The target was a ferritin/DPS domain-containing protein from Bacillales. The site lay on its helices, where aromatic and other nonpolar side chains were flanked by charged and polar ones.

Target sequence: MKEKLIGIVNKQIANWNVLYIKLHNYHWYVKGPQFFTLHTKFEELYNEAALHIDELAERLLALGGKPLATMKEYLAVASVHEAKGNETAEEMVAEIVRDFETMIEELKDGMNYAGEINDETTGDMLLGIHQSLEKHVWMLKSFLG

Starting design, a 63-residue minibinder: RITEERHYRRERRNVSGDIASVQRKIAAGEDTPFNLASLKALQGYREALTPLVARLARERAAQ

Co-folded model of the target and the binder:
């Protein structure tokens, strides 16, 4: 169970690192009538990604795990994909929503593993990220109308 | 079940803090399209969470 929890936390580290770069891509290249809203939202999200990466890595070290720390490892482990480079604003939002929904399910698994080993600290951290993602999915869908 | 109710009560509280933060920015003159859209979205989310929390509380009380 602890090994499964370490694996899920490392997967989230990888996912957030891929998203960090993808959100920068979207921040720079978004166009259209919703530019100002989405440009600012993508920046907000990549700043949040950096905070989650640090929090997850520090928790993983406390668990005796080794945080993934190379781009090659992130790409090999992540369940989310890099930007294509030609997405419309609507496609960018849809991709981020899909990524967040995938991560929501993975975080639920991580919270279950944490509960099975009575690791309340890790479970609470994953719950906080889960709550943030639920809010962001709502907001992203609302921005598109 | 108690955990689920606690989860959404905490989320509603966090969203209320987010709303207050955005309202302060708007009151300070930052009434940008992003801040206005964010406030609307956050208020909608809190409205969606409120009946969910109430339902979970009634379900707990009925046990």
């Amino acid at each position: 169970m602890k090994e499964k929890l370490i694996g899920i936390v490392n997967k989230q580290i990888a996912n957030w690192n891929v998203l960090y770069i993808k959100l920068h891509n979207y921040h720079w290249y978004v166009k259209g009538p919703q530019f100002f809203t989405l440009h600012t939202k993508f920046e907000e999200l990549y700043n949040e990604a950096a905070l989650h990466i640090d929090e997850l890595a520090e928790r993983l070290l406390a668990l005796g795990g080794k945080p993934l720390a190379t781009m090659k490892e992130y790409l090999a482990v992540a369940s989310v994909h890099e930007a294509k480079g030609n997405e419309t604003a609507e496609e960018m939002v849809a991709e981020i929503v899909r990524d967040f929904e995938t991560m929501i399910e993975e975080l639920k698994d991580g919270m279950n593993y944490a509960g099975e080993i009575n690791d309340e600290t890790t479970g609470d951290m994953l719950l906080g990220i889960h709550q943030s993602l639920e809010k962001h999915v709502w907001m992203l869908k609302s921005f598109l109308g | 079940r108690i955990t689920e109710e606690r989860h959404y009560r905490r989320e509603r509280r966090n969203v209320s803090g987010d709303i207050a933060s955005v309202q302060r920015k708007i009151a300070a003159g930052e009434d940008t399209p992003f801040n206005l859209a964010s406030l609307k979205a956050l208020q909608g989310y809190r409205e969606a969470l409120t009946p969910l929390v109430a339902r979970l509380a009634r379900e707990r009380a009925a046990q």

In the starting model, the binder's first helix faced the target's Asp124, Gln131, Glu134 and Lys135, while its second helix lay across Trp138, Met139 and Phe143 and reached Thr40 and Lys41. All structures and effects on binding were computed, not measured. Each candidate carried one substitution in the best design so far, called the reference.

The first candidate, Asp18Pro in the first helix, was predicted to bind far worse than the starting design. The aspartate had formed a salt bridge with the target's Lys135, and with proline there the binder could not be placed reliably. Proline removes the charge and lacks the backbone NH that a helix uses for hydrogen bonding, so either effect could have been responsible.

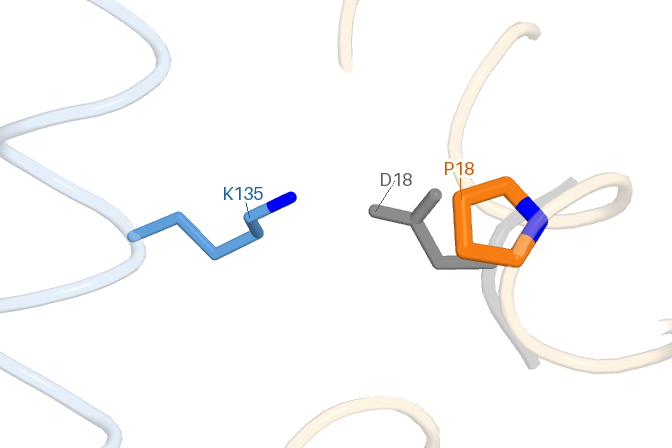
Asp18Pro overlaid on the reference pose, with the old side chain in gray, the new one in orange and the target's Lys135 in blue. In every panel, a dashed line is a polar contact in that particular model; the text follows the consensus of the predictions, so the two can differ.

Asp18Glu, at the same position, scored above the starting design and became the reference. Glutamate kept the salt bridge to the target's Lys135 and also packed against that lysine, probably helped by its extra methylene. Elsewhere, the binder's Tyr8 gained a hydrogen bond to the target's Glu134, while binder His7 lost its backbone hydrogen bond with target Gln131.

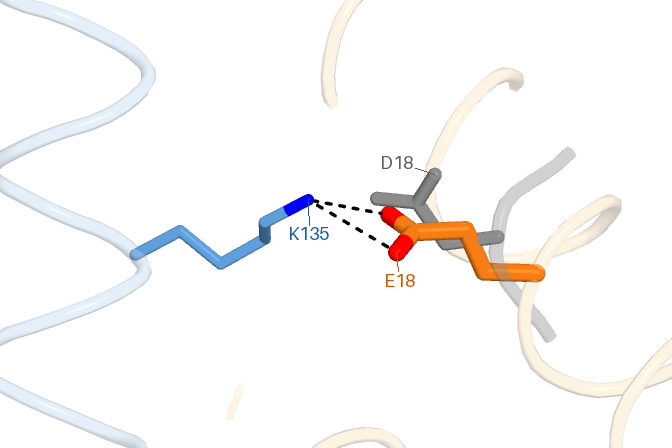
Asp18Glu beside the target's Lys135.

Tyr8Lys, also in the first helix, was predicted to bind better than the reference and was carried forward with Glu18. The tyrosine's hydrogen bond to the target's Glu134 gave way to a salt bridge, suggesting that this carboxylate preferred a positive partner to a neutral hydroxyl. The binder's His7 recovered its backbone hydrogen bond with target Gln131, though it stopped packing against that residue.

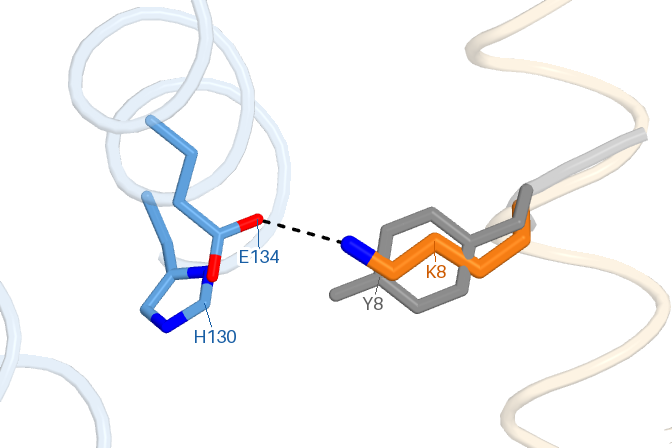
Tyr8Lys with the target's His130 and Glu134.

Near the start of the second helix, Pro33Phe scored far below the reference. The proline had rested against the target's Phe36. Pairing aromatic rings can be favorable, but this candidate yielded no trustworthy model of the complex. The larger ring may not have fitted, or the helix may have needed proline's rigidity at its start.

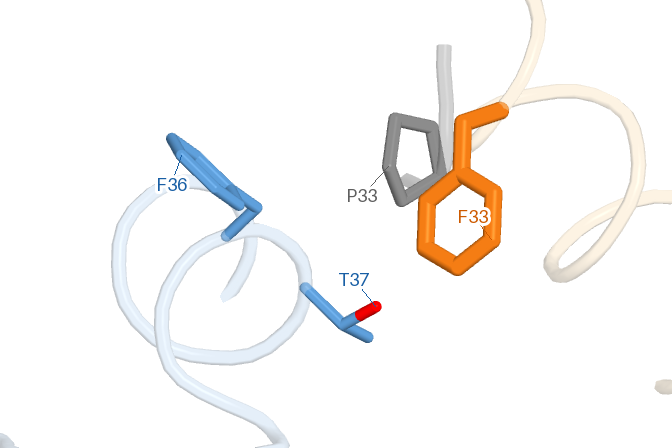
Pro33Phe near Phe36 and Thr37 of the target.

One turn along that helix, Ala37Gln scored about level with the reference, so alanine stayed. Glutamine preserved the alanine's contact with the target's Phe143, packed against its Thr37, and hydrogen-bonded to its Gln34 and Thr37. These additions brought no predicted benefit, perhaps because ordering a flexible amide and stripping away its water cost as much as they returned.

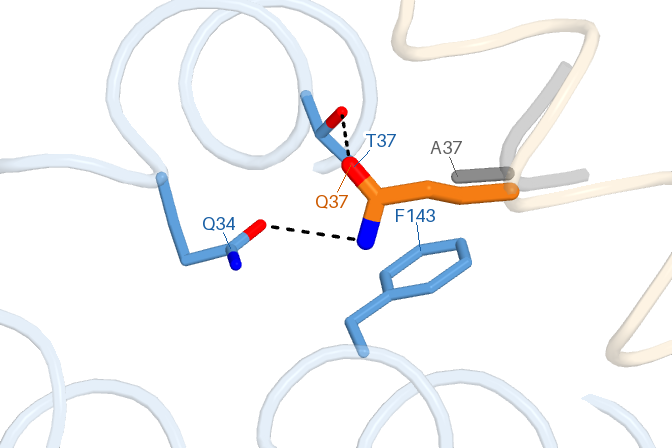
Ala37Gln among the target's Gln34, Thr37 and Phe143.

With Gly44Leu, further along the second helix, the design was predicted to bind far worse. Glycine had only grazed the target's Trp138, and leucine left the binder's placement uncertain. Although leucine generally suits a helix better, the absence of a side chain here may have been what left room for the broad indole ring.

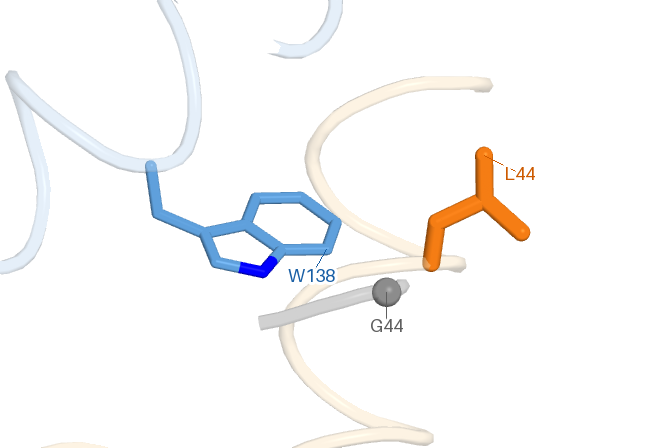
Gly44Leu next to the target's Trp138.

Ala41Ile, in the same helix, scored far below the reference. The alanine had sat against the target's Met139 and shared a backbone hydrogen bond with its Trp138, which implied a close approach of the two chains. No dependable arrangement emerged with isoleucine, whose branched side chain was probably too bulky despite being nonpolar.

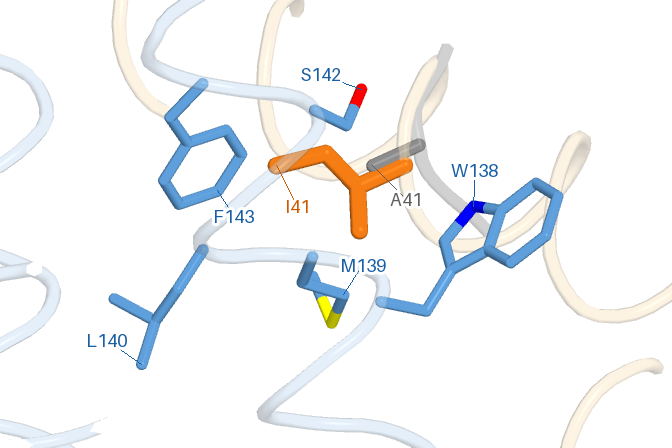
Ala41Ile overlaid on the reference pose, with the target's Trp138, Met139, Ser142 and Phe143.

The Ala41Lys candidate was likewise predicted to bind far worse. Lysine is more flexible than isoleucine, but it brought length and charge to the spot where alanine had met the target's Trp138 and Met139. The complex was too uncertain to read new contacts from, though lack of space would account for both results.

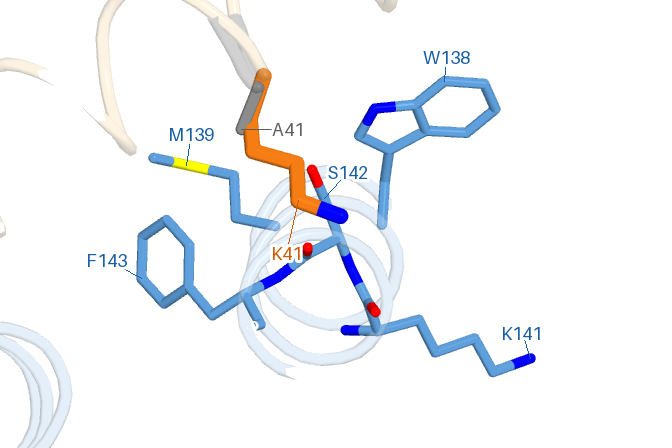
Ala41Lys superposed on the reference pose, near the target's Trp138, Met139, Lys141 and Ser142.

Tyr45His, a turn further along, scored far below the reference. The tyrosine had lain against the target's Lys135 and Trp138, where an aromatic ring can cover both a lysine's aliphatic stem and an indole. Histidine gave no reliable binding geometry, and its smaller, more polar ring presumably could not supply the same packing.

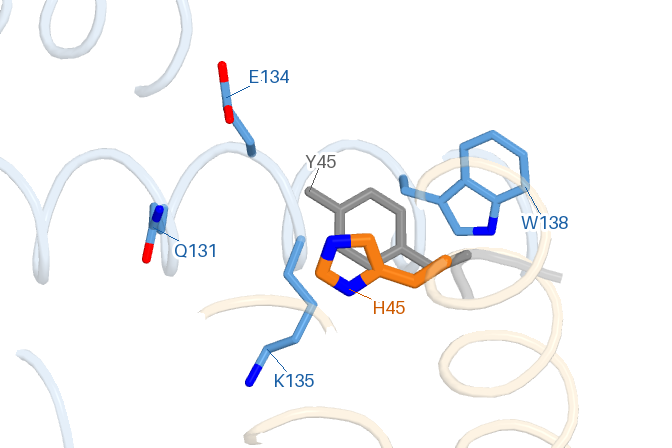
Tyr45His overlaid on the reference pose, with the target's Gln131, Glu134, Lys135 and Trp138.

Back at the start of the second helix, Pro33Ala was predicted to bind worse than the reference. Alanine lost the proline's contact with the target's Phe36 and found no consistent partner of its own. The penalty was milder than with phenylalanine, and together the results suggested that proline's compact ring suited this position in size, backbone restraint or both.

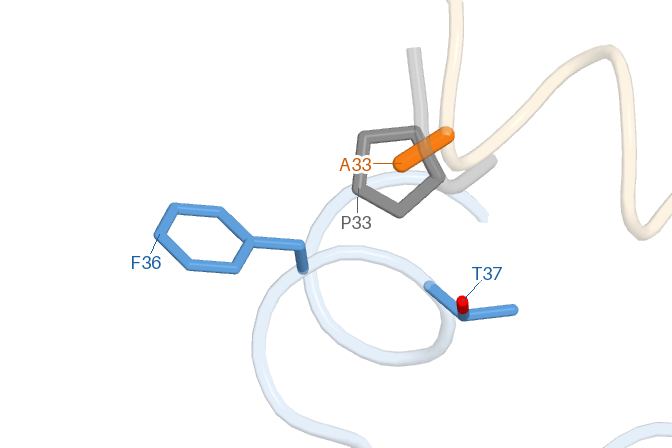
Pro33Ala with the target's Phe36 and Thr37.

At the neighboring position, Phe34Gln scored far below the reference. The phenyl ring had packed among the target's Thr37, Thr40, Lys41 and Phe143, and with glutamine the binder had no well-defined position. A flexible, polar amide was probably a poor substitute for a flat hydrophobic surface spanning these separate stretches of the target.

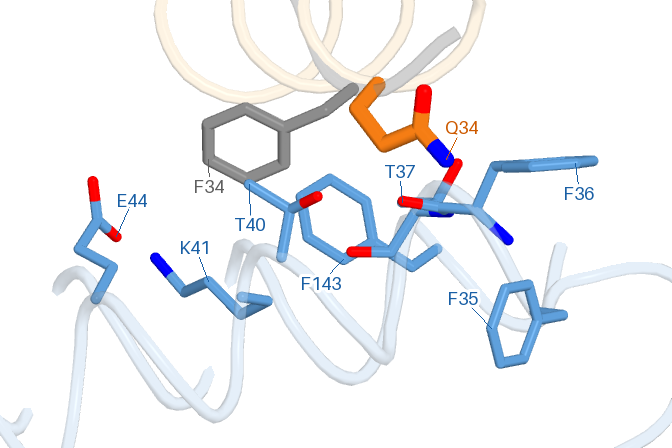
Phe34Gln superposed on the reference pose, with target residues including Thr37, Thr40, Lys41 and Phe143.

Glu30Asp, in the loop between the binder's helices, left predicted binding essentially unchanged and was not kept. Neither glutamate nor aspartate made a persistent contact with the target, so shortening the side chain while keeping its charge apparently had little to disturb.

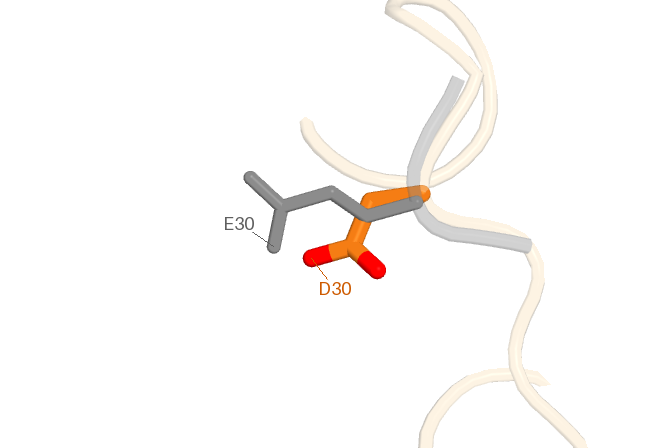
Glu30Asp, with no target residue near enough to be drawn.

In the first helix, Arg10Lys scored about the same as the reference, and arginine was retained. The arginine had formed a salt bridge with the target's Asp124, whereas lysine, although also positive, held no steady contact. That bridge therefore seemed to contribute little, as is often true of ion pairs that compete with water.

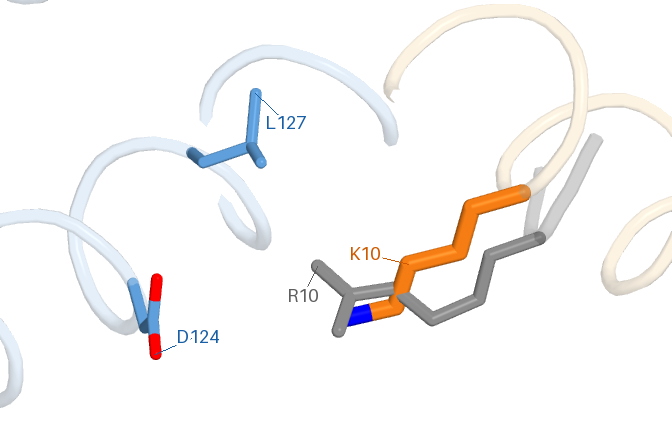
Arg10Lys near the target's Asp124 and Leu127.

Ala41His, in the second helix, was predicted to bind far worse than the reference. Where alanine had fitted against the target's Trp138 and Met139, the imidazole gave no credible docked arrangement. Branched, charged and aromatic replacements had now fared alike, pointing to size as the likely common problem.

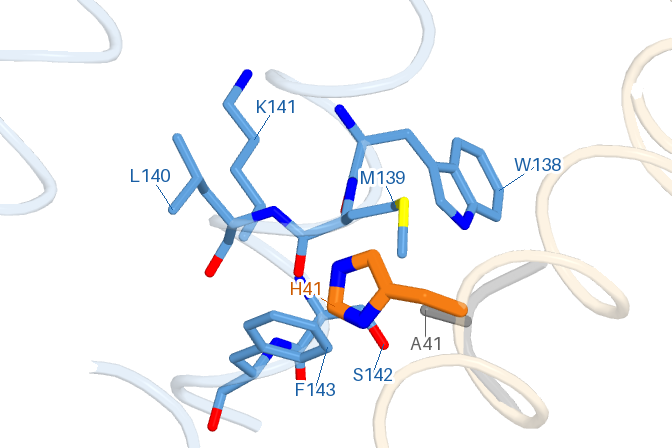
Ala41His overlaid on the reference pose, with target residues including Trp138, Met139, Ser142 and Phe143.

Glu11Ser, in the first helix, scored above the reference and took its place. The glutamate had packed against the target's Gln131 but held its negative charge close to that of the target's Glu134. Serine removed that pairing and hydrogen-bonded to Gln131, and the binder's Arg10 gained a hydrogen bond to the same glutamine. Relief of repulsion and the new hydrogen bonding may both have helped, and their shares could not be separated.

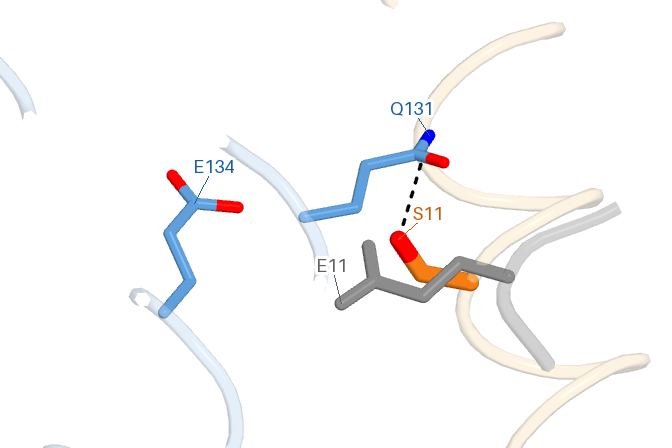
Glu11Ser with the target's Gln131 and Glu134.

Ser38Asp, in the second helix, was predicted to bind far worse than this new reference. The serine had made only glancing contact with the target's Met139 and Phe143, while aspartate put a negative charge near its Glu44. The binder's Pro33 and Ala37 also lost their packing against target Phe36 and Phe143, respectively, and binder Ala41 lost its backbone hydrogen bond with target Trp138. Repulsion, together with the cost of placing a carboxylate beside nonpolar groups, plausibly unseated this stretch of helix.

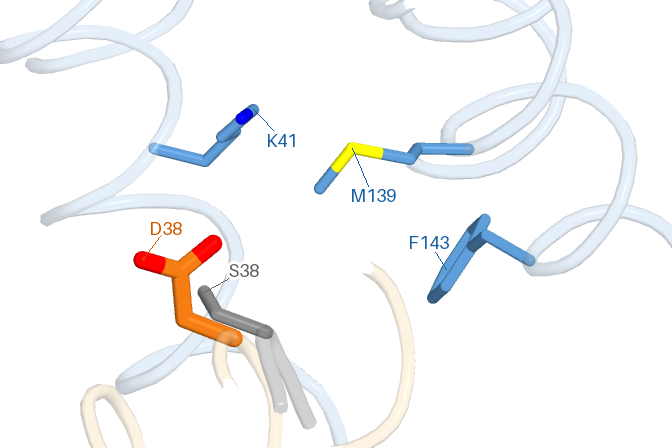
Ser38Asp among the target's Lys41, Met139 and Phe143.

Tyr45Met, in the same helix, scored far below the reference. Methionine replaced the ring that had covered the target's Lys135 and Trp138, and the complex could no longer be modelled with confidence. Taken with the histidine result, this suggested that neither hydrophobicity nor aromaticity alone sufficed, and that tyrosine's size and shape mattered.

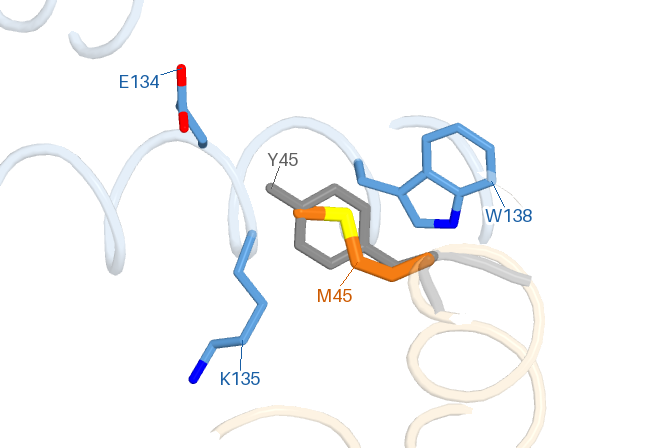
Tyr45Met superposed on the reference pose, beside the target's Glu134, Lys135 and Trp138.

The best design overall combined Asp18Glu, Tyr8Lys and Glu11Ser. It was predicted to bind far better than the starting design, and its interface was modelled with confidence.

Final sequence: RITEERHKRRSRRNVSGEIASVQRKIAAGEDTPFNLASLKALQGYREALTPLVARLARERAAQ

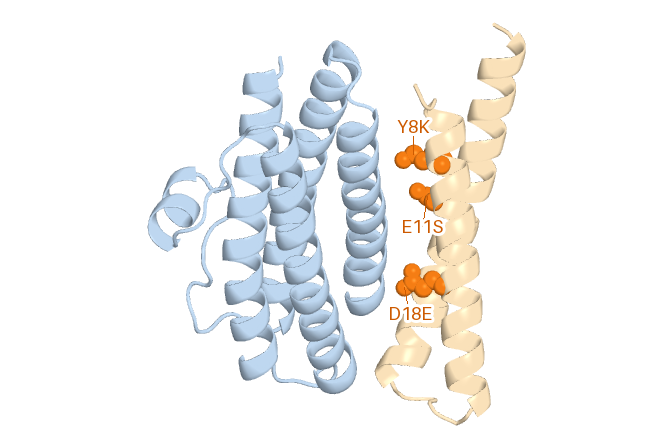
The whole final complex, with the target in pale blue, the binder in pale orange and the side chains that differ from the start as orange spheres.

Along the binder's first helix, where all the improving substitutions lay, the predictions favored matching the target's polar groups: glutamate at position 18 for Lys135, lysine at 8 for Glu134, and a small, neutral hydrogen-bonding residue, serine, at 11 for Gln131. Position 10 accepted arginine or lysine about equally.

Along the second helix, they favored preserving a close fit to the target's nonpolar surface. That meant proline at 33 against Phe36, phenylalanine at 34 against Thr37, Thr40 and Lys41, and tyrosine at 45 across Lys135 and Trp138, with small residues between them: alanine at 41 and glycine at 44. Position 37 tolerated glutamine without gain, while the binder's Leu42 and Ala48 also packed on the target but were never varied. The things to avoid, by these predictions, were added bulk at 33, 41 or 44, loss of the large rings at 34 and 45, proline at 18, and acidic side chains close to the target's Glu44 or Glu134.